# Varying a minibinder against a zinc ribbon protein

The target is a ChsH2 rubredoxin-like zinc ribbon domain-containing protein.

Target sequence: MSESAPDDRVFLPFAPIPDHDSQPYWDALAQGEFRLQRCNGCEALRWPARALCNRCRSFEHTWEEIEATARIMSWIRTHQVFAPALREAVPYRVVQVVLEAQEDLLLIGGWLSSREPRAGERVEMEIIEGIEGYHFPCWKPNDTQQPNHSGRA

Starting binder: GYIEEMRKITYEIIDVLKKKKGELSAIKELESLIKRVNKLLKENPGYKGYPAEDLKFLAEKAEEDIEEIKANN

This is the structural model for those sequences.
Amino acid sequence: MSESAPDDRVFLPFAPIPDHDSQPYWDALAQGEFRLQRCNGCEALRWPARALCNRCRSFEHTWEEIEATARIMSWIRTHQVFAPALREAVPYRVVQVVLEAQEDLLLIGGWLSSREPRAGERVEMEIIEGIEGYHFPCWKPNDTQQPNHSGRA
Amino acid sequence: GYIEEMRKITYEIIDVLKKKKGELSAIKELESLIKRVNKLLKENPGYKGYPAEDLKFLAEKAEEDIEEIKANN
């Protein structure tokens, strides 16, 4: 029968509400790219997408590929037991991050690590296919390196 | 639905403001669009999304452009 397990394995709680303004964002994610609107008037980046710049009201913008690194701002945990055998596999987390590209840019996405997020830690995006075929920004630690000093023999 | 109509009017107003800047023919079009904006906002007073904020701004800008065109005529 169906191989789909929409409540078990995709596990992302968010279904986007697509609209004309945001469609390029979702299309880019489906191609493995992270793009945001950049205002042609004041050069500010913005999300969520909209026709008018929220800072200068310009009608002109471009969709620019953006460095997908951020820092953890906050998170929530959720417990959902989808099957008795999976009782010990929860919880999973959803993080709110602030993008390094511009400090007022906030995104929300799934946490792709077994350990708890830490406030302020550096993270990088991994784009995950989820519900209804949409691709979502999700976040994982960006521990650029284990401290080599502490590990010296 | 009405959110889609708000977005449609947004682009229609932007198009007139850009392509017919300063033209007398823009007055009639902008006045018509402002009436549609006012009707949509009045019919959906509980909707607080950014499309409504954008339409309020655009209606005000269209009114200013109309006044400017009339003053130069």
């Amino acid at each position: 029968m169906s191989e789909s397990a929409p409540d078990d394995r995709v596990f992302l709680p968010f279904a986007p509400i697509p609209d004309h303004d945001s469609q390029p964002y979702w299309d880019a994610l489906a191609q493995g790219e992270f793009r945001l609107q950049r205002c042609n008037g004041c050069e500010a980046l913005r999300w969520p997408a909209r026709a008018l710049c929220n800072r200068c009201r310009s009608f002109e913008h471009t969709w620019e590929e953006i460095e997908a690194t951020a820092r953890i701002m906050s998170w929530i945990r959720t417990h959902q037991v989808f099957a008795p055998a999976l009782r010990e596999a929860v919880p999973y987390r959803v993080v709110q991050v602030v993008l390094e590209a511009q400090e007022d840019l906030l995104l929300i996405g799934g946490w792709l690590s077994s350990r708890e997020p830490r406030a302020g830690e550096r993270v990088e995006m991994e784009i995950i296919e989820g519900i209804e075929g949409y691709h979502f920004p999700c976040w994982k630690p960006n521990d650029t390196q284990q401290p080599n000093h502490s590990g010296r023999a | 639905g009405y959110i889609e109509e708000m977005r449609k009017i947004t682009y229609e107003i932007i198009d007139v403001l850009k392509k017919k800047k300063g033209e007398l023919s823009a007055i009639k079009e902008l006045e018509s669009l402002i009436k549609r904006v006012n009707k949509l906002l009045k019919e959906n007073p509980g909707y607080k999304g950014y499309p409504a904020e954008d339409l309020k701004f655009l209606a005000e800008k269209a009114e200013e452009d109309i006044e400017e065109i009339k003053a130069n005529n």

All structures and effects on binding described here are computer predictions, not measurements.

## Helix 3 and the target's loops

What does F57L, on the binder's third helix, do? Predicted binding improves. Leucine rests against the target's L52 and R57 just as phenylalanine did, and binder D54 gains a hydrogen bond to the backbone of target A51. The smaller side chain may let the helix settle more snugly. This variant becomes the parent, the design on which further replacements are made.

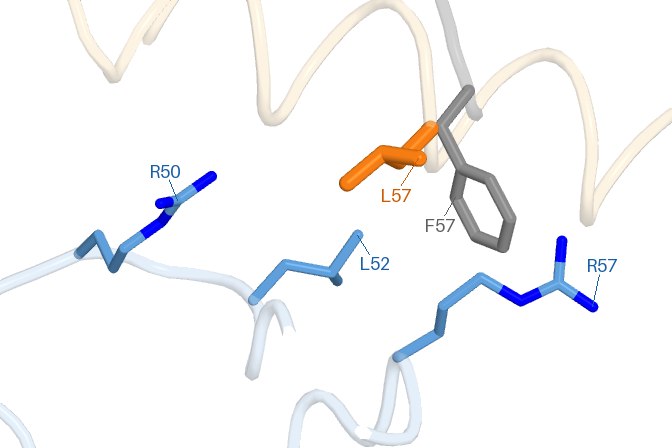
F57L beside target R50, L52 and R57, with the old side chain in gray, the new one in orange and target residues in blue. Only one of the repeated predictions is pictured each time, with dashes for its possible hydrogen bonds; the text counts only contacts that most of the models share.

How about Y50I, two turns earlier on that helix? Predicted binding is essentially unchanged, so the parent stays. Both side chains lie against target P48 and R50, which suggests that this contact does not need an aromatic ring.

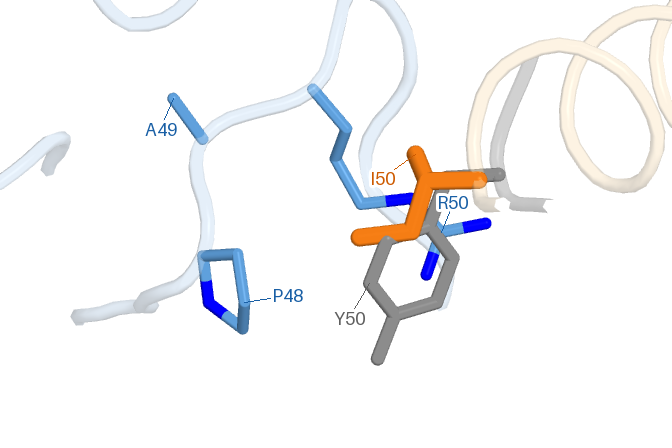
Y50I with target P48, A49 and R50.

## Helices 1 and 2

What happens with R7Q on helix 1? The variant is predicted to bind far more weakly and is dropped. The arginine sits against target D19 and forms salt bridges with D19 and D21, whereas with glutamine the binder cannot be placed reliably. Losing a positive charge beside two acids is a plausible cause in this parent.

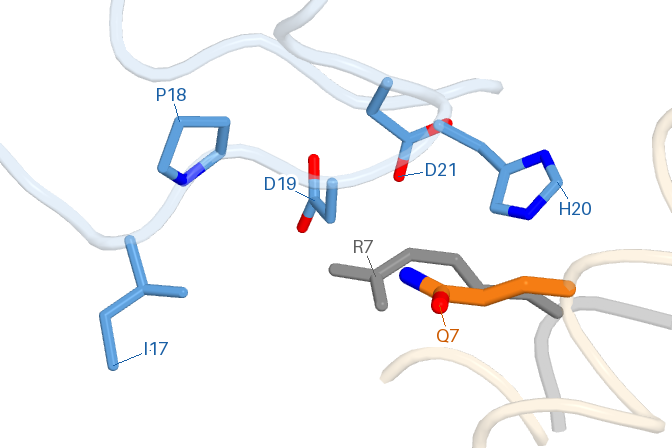
R7Q with the target stretch from I17 to D21.

And T10F, a turn further along? It is expected to be a much weaker binder, so threonine stays. T10 only grazes target A51, and the variant has no dependable docked position. There may be too little room here for a bulky ring.

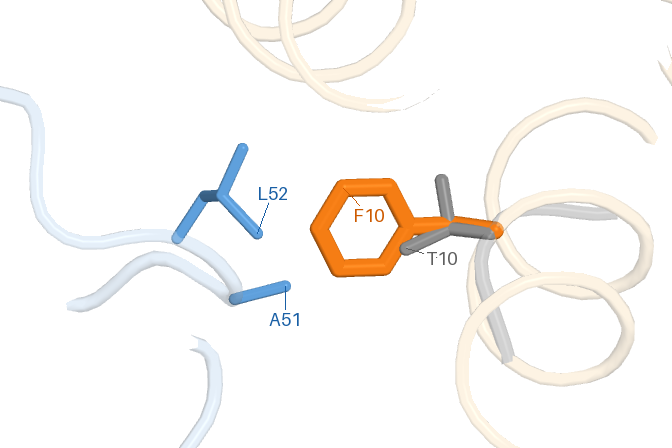
T10F laid onto the earlier design's pose, with target A51 and L52.

What is the effect of V37A on helix 2? It is predicted to boost binding and joins the parent. Neither valine nor alanine keeps up any contact with the target, so the contacts do not explain the gain.

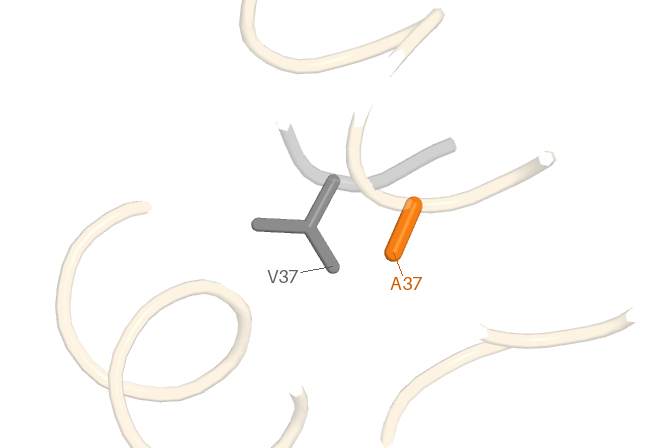
V37A, with no target residue close enough to be drawn.

## Around the target's R50 and A51

What follows from E53R on helix 3? Predicted binding is reduced, and the parent keeps its glutamate. E53 forms a salt bridge with target R50, while arginine merely brushes that residue and carries the same charge. Binder D54 also loses its packing against target A51. A new salt bridge from binder E64 to target R57 apparently does not compensate.

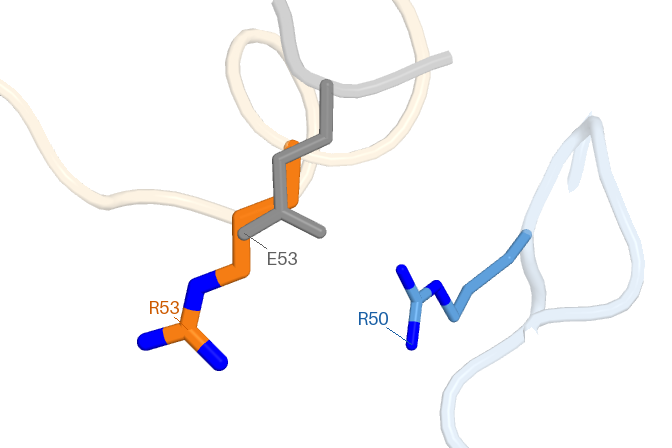
E53R with target R50.

How do Y11Q and I14M fare together on helix 1? The pair is predicted to diminish binding sharply and is set aside. Y11 lies against target H20 and A51 and hydrogen-bonds to D21, but glutamine holds no lasting contact. Methionine keeps the contact that I14 makes with target F59, while binder R7 and L58 pick up target H20 and F59, respectively. The missing tyrosine looks the likelier cause, though neither replacement is tested alone.

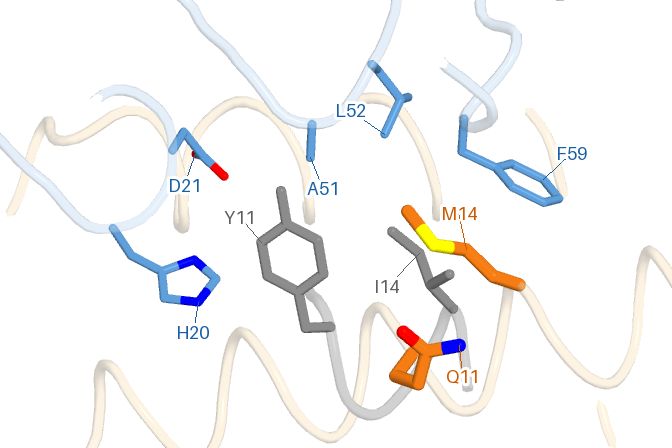
Y11Q and I14M with target H20, D21, A51, L52 and F59.

What about E53D, which keeps the charge on a shorter side chain? This variant is predicted to bind more weakly and is not kept. The salt bridge to target R50 dwindles to a glancing touch. Taken with E53R, this suggests that the position needs both a negative charge and the reach of glutamate.

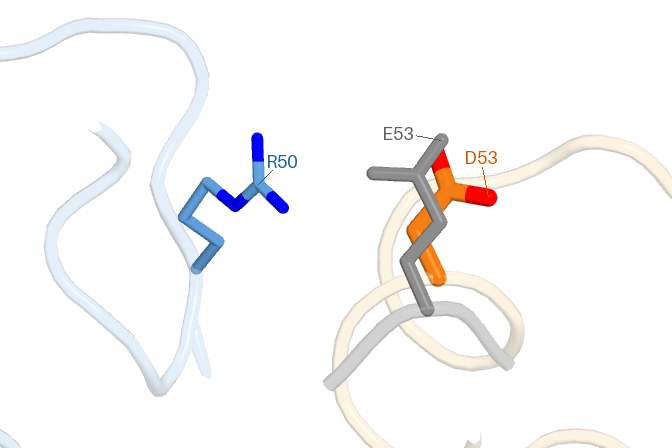
E53D with target R50.

What comes of combining Y50I and L58V on helix 3? The variant is predicted to bind more tightly, and both replacements enter the parent. Position 50 still meets target P48 and R50. Where L58 only skimmed target L52 and F59, valine nestles against L52. Binder Y11 also gains packing against target D21, and binder E64 forms a salt bridge with target R57. Y50I alone was neutral in an earlier parent, which points to L58V or the combination, but no variant isolates L58V.

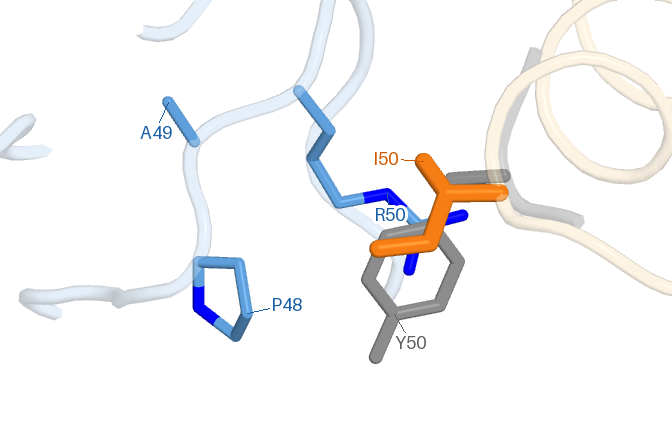
Y50I with target P48, A49 and R50.

## The target's R57, F59 and E60

What does E64R do, further along helix 3? It is predicted to be harmful, so E64 remains. Glutamate pairs with target R57, whereas arginine finds no stable partner on the target. The likely reason is that an attraction has given way to two like charges.

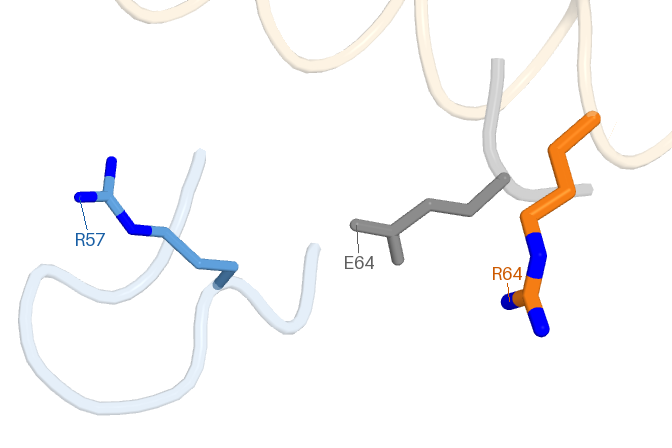
E64R with target R57.

How does helix 1 take I14W? Predicted binding falls steeply, and the parent stands. Tryptophan touches target F59 as isoleucine did, but binder K18 loses both its contact with F59 and its salt bridge to target E60. Binder Y11 also stops packing against target D21. The large ring probably displaces its neighbors, and new contacts from binder L57 to target N54 and binder V58 to target F59 seem not to repay that cost.

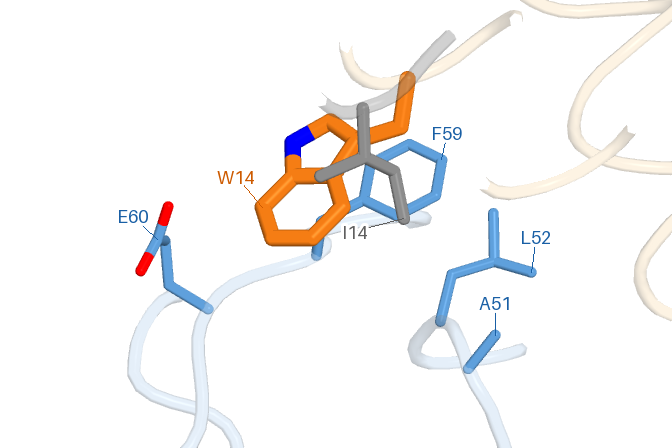
I14W with target A51, L52, F59 and E60.

## The target's D19 and F59 patches

What does R7Q do in the current parent? This time it is predicted to be harmless, though with no gain it is not adopted. Glutamine stays against target D19 and trades the arginine's salt bridge for hydrogen bonds to target D19 and D21. Since the earlier attempt, the parent has acquired V37A, Y50I and L58V, which may make the interface less dependent on this charge. The same replacement can fare very differently in different parents.

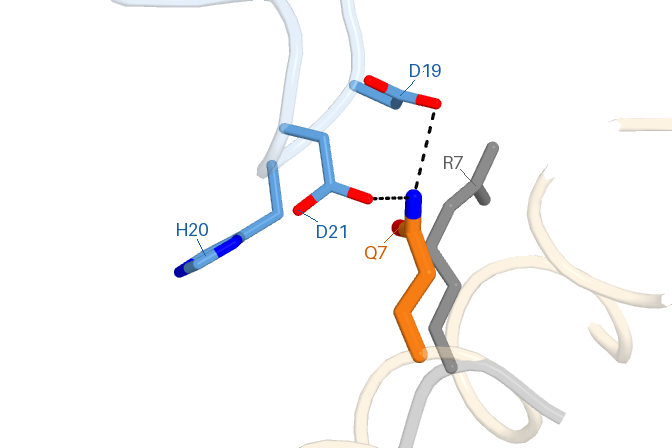
R7Q with target D19, H20 and D21.

And K61I, on helix 3? The variant is expected to be a stronger binder and becomes the parent. Lysine leans on target F59 alone, while isoleucine reaches both F59 and R57. Target L52 meanwhile gains a contact with binder L57 and loses one with binder V58. A branched, nonpolar side chain plausibly suits the aromatic ring, and it removes a positive charge near the target's arginine.

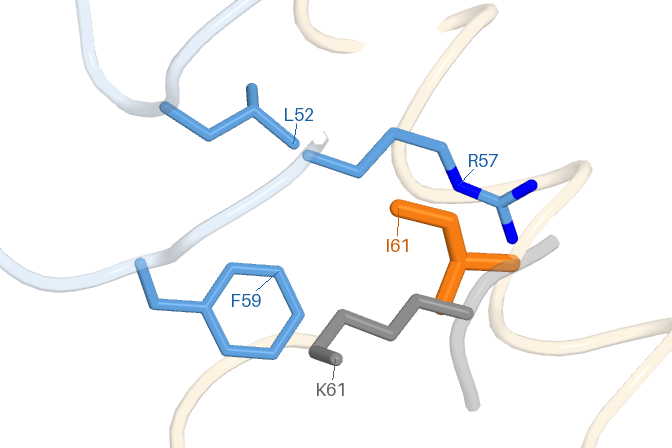
K61I with target L52, R57 and F59.

What does R7Y bring to helix 1? Predicted binding stays about level, and arginine is retained. Its salt bridges to target D19 and D21 give way to a ring lying along target D19, H20 and D21. Broader packing may offset the lost charge pairing.

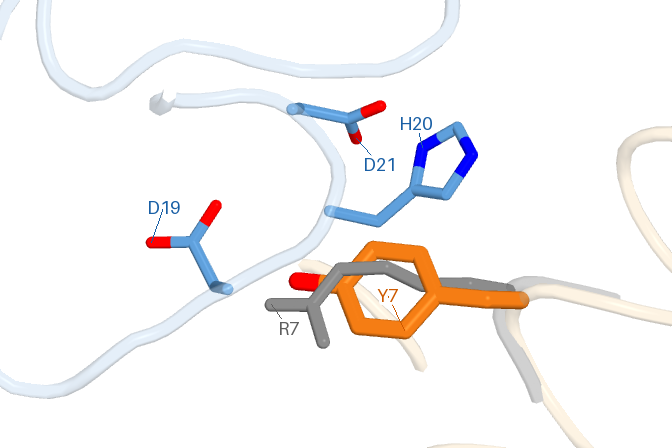
R7Y with target D19, H20 and D21.

## The target loop from R50 to L52

What happens when D54A and E64M are made together on helix 3? Predicted binding is greatly reduced, and neither is kept. D54 fits against target R50, A51 and L52, with a salt bridge to R50 and a hydrogen bond to the A51 backbone, while E64 pairs with target R57. Nonpolar side chains can make none of these polar bonds, and the variant's placement becomes uncertain. The loss cannot be divided between the two replacements.

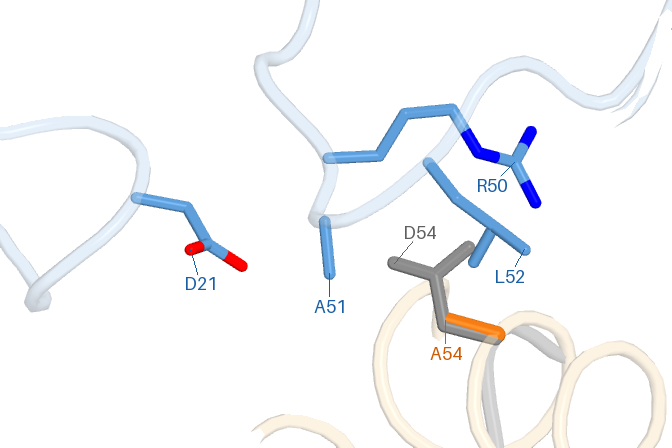
D54A, with the variant laid onto the earlier design's pose, beside target D21, R50, A51 and L52.

What about D54Y by itself? It is predicted to bind far more weakly, leaving the parent as it is. Aspartate sits close to the like-charged target D21, yet exchanging it for tyrosine yields no trustworthy bound arrangement. Its salt bridge and backbone hydrogen bond probably outweigh that repulsion, and a large ring may not fit against the loop.

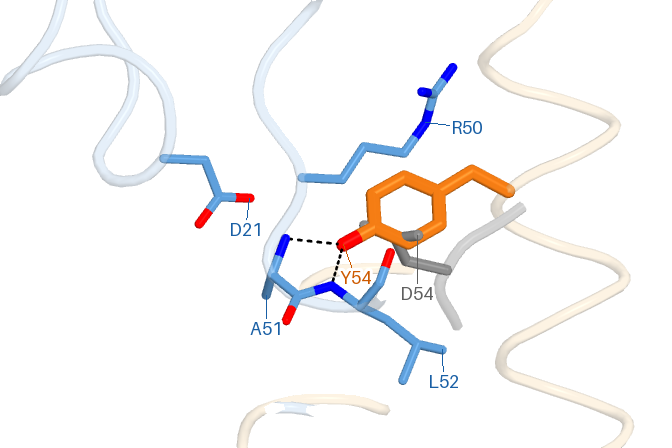
D54Y with target D21, R50, A51 and L52.

## The whole interface

The best design carries V37A, Y50I, F57L, L58V and K61I. It is predicted to bind far more tightly than the starting binder, and its interface is modelled with confidence.

Its sequence: GYIEEMRKITYEIIDVLKKKKGELSAIKELESLIKRANKLLKENPGYKGIPAEDLKLVAEIAEEDIEEIKANN

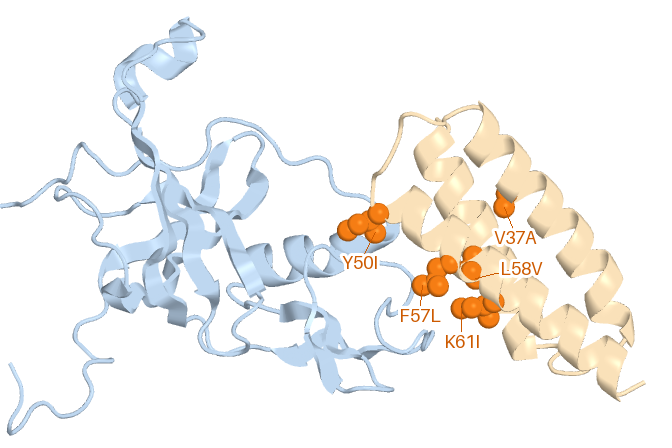
The final complex, with the target in pale blue, the binder in pale orange and side chains that differ from the start as orange spheres.

On binder helix 3, the predictions favor acids facing the target's arginines: a full-length glutamate at 53 and a compact aspartate at 54 for R50, and a glutamate at 64 for R57. Around them, they favor modest aliphatic side chains at 57 and 61, covering target L52, R57 and F59. Binder position 50 accepts tyrosine or isoleucine, with isoleucine favored when paired with valine at 58. Away from the target, alanine is preferred to valine at 37.

On helix 1, they favor keeping Y11 against target H20, D21 and A51, and I14, L17 and K18 around target F59, with K18 also reaching target E60. Arginine is the safest choice at 7, although glutamine and tyrosine are tolerated in improved parents. The changes to avoid, by these predictions, are bulky rings at binder positions 10, 14 and 54, a positive charge at 53 or 64, and a shorter acid at 53.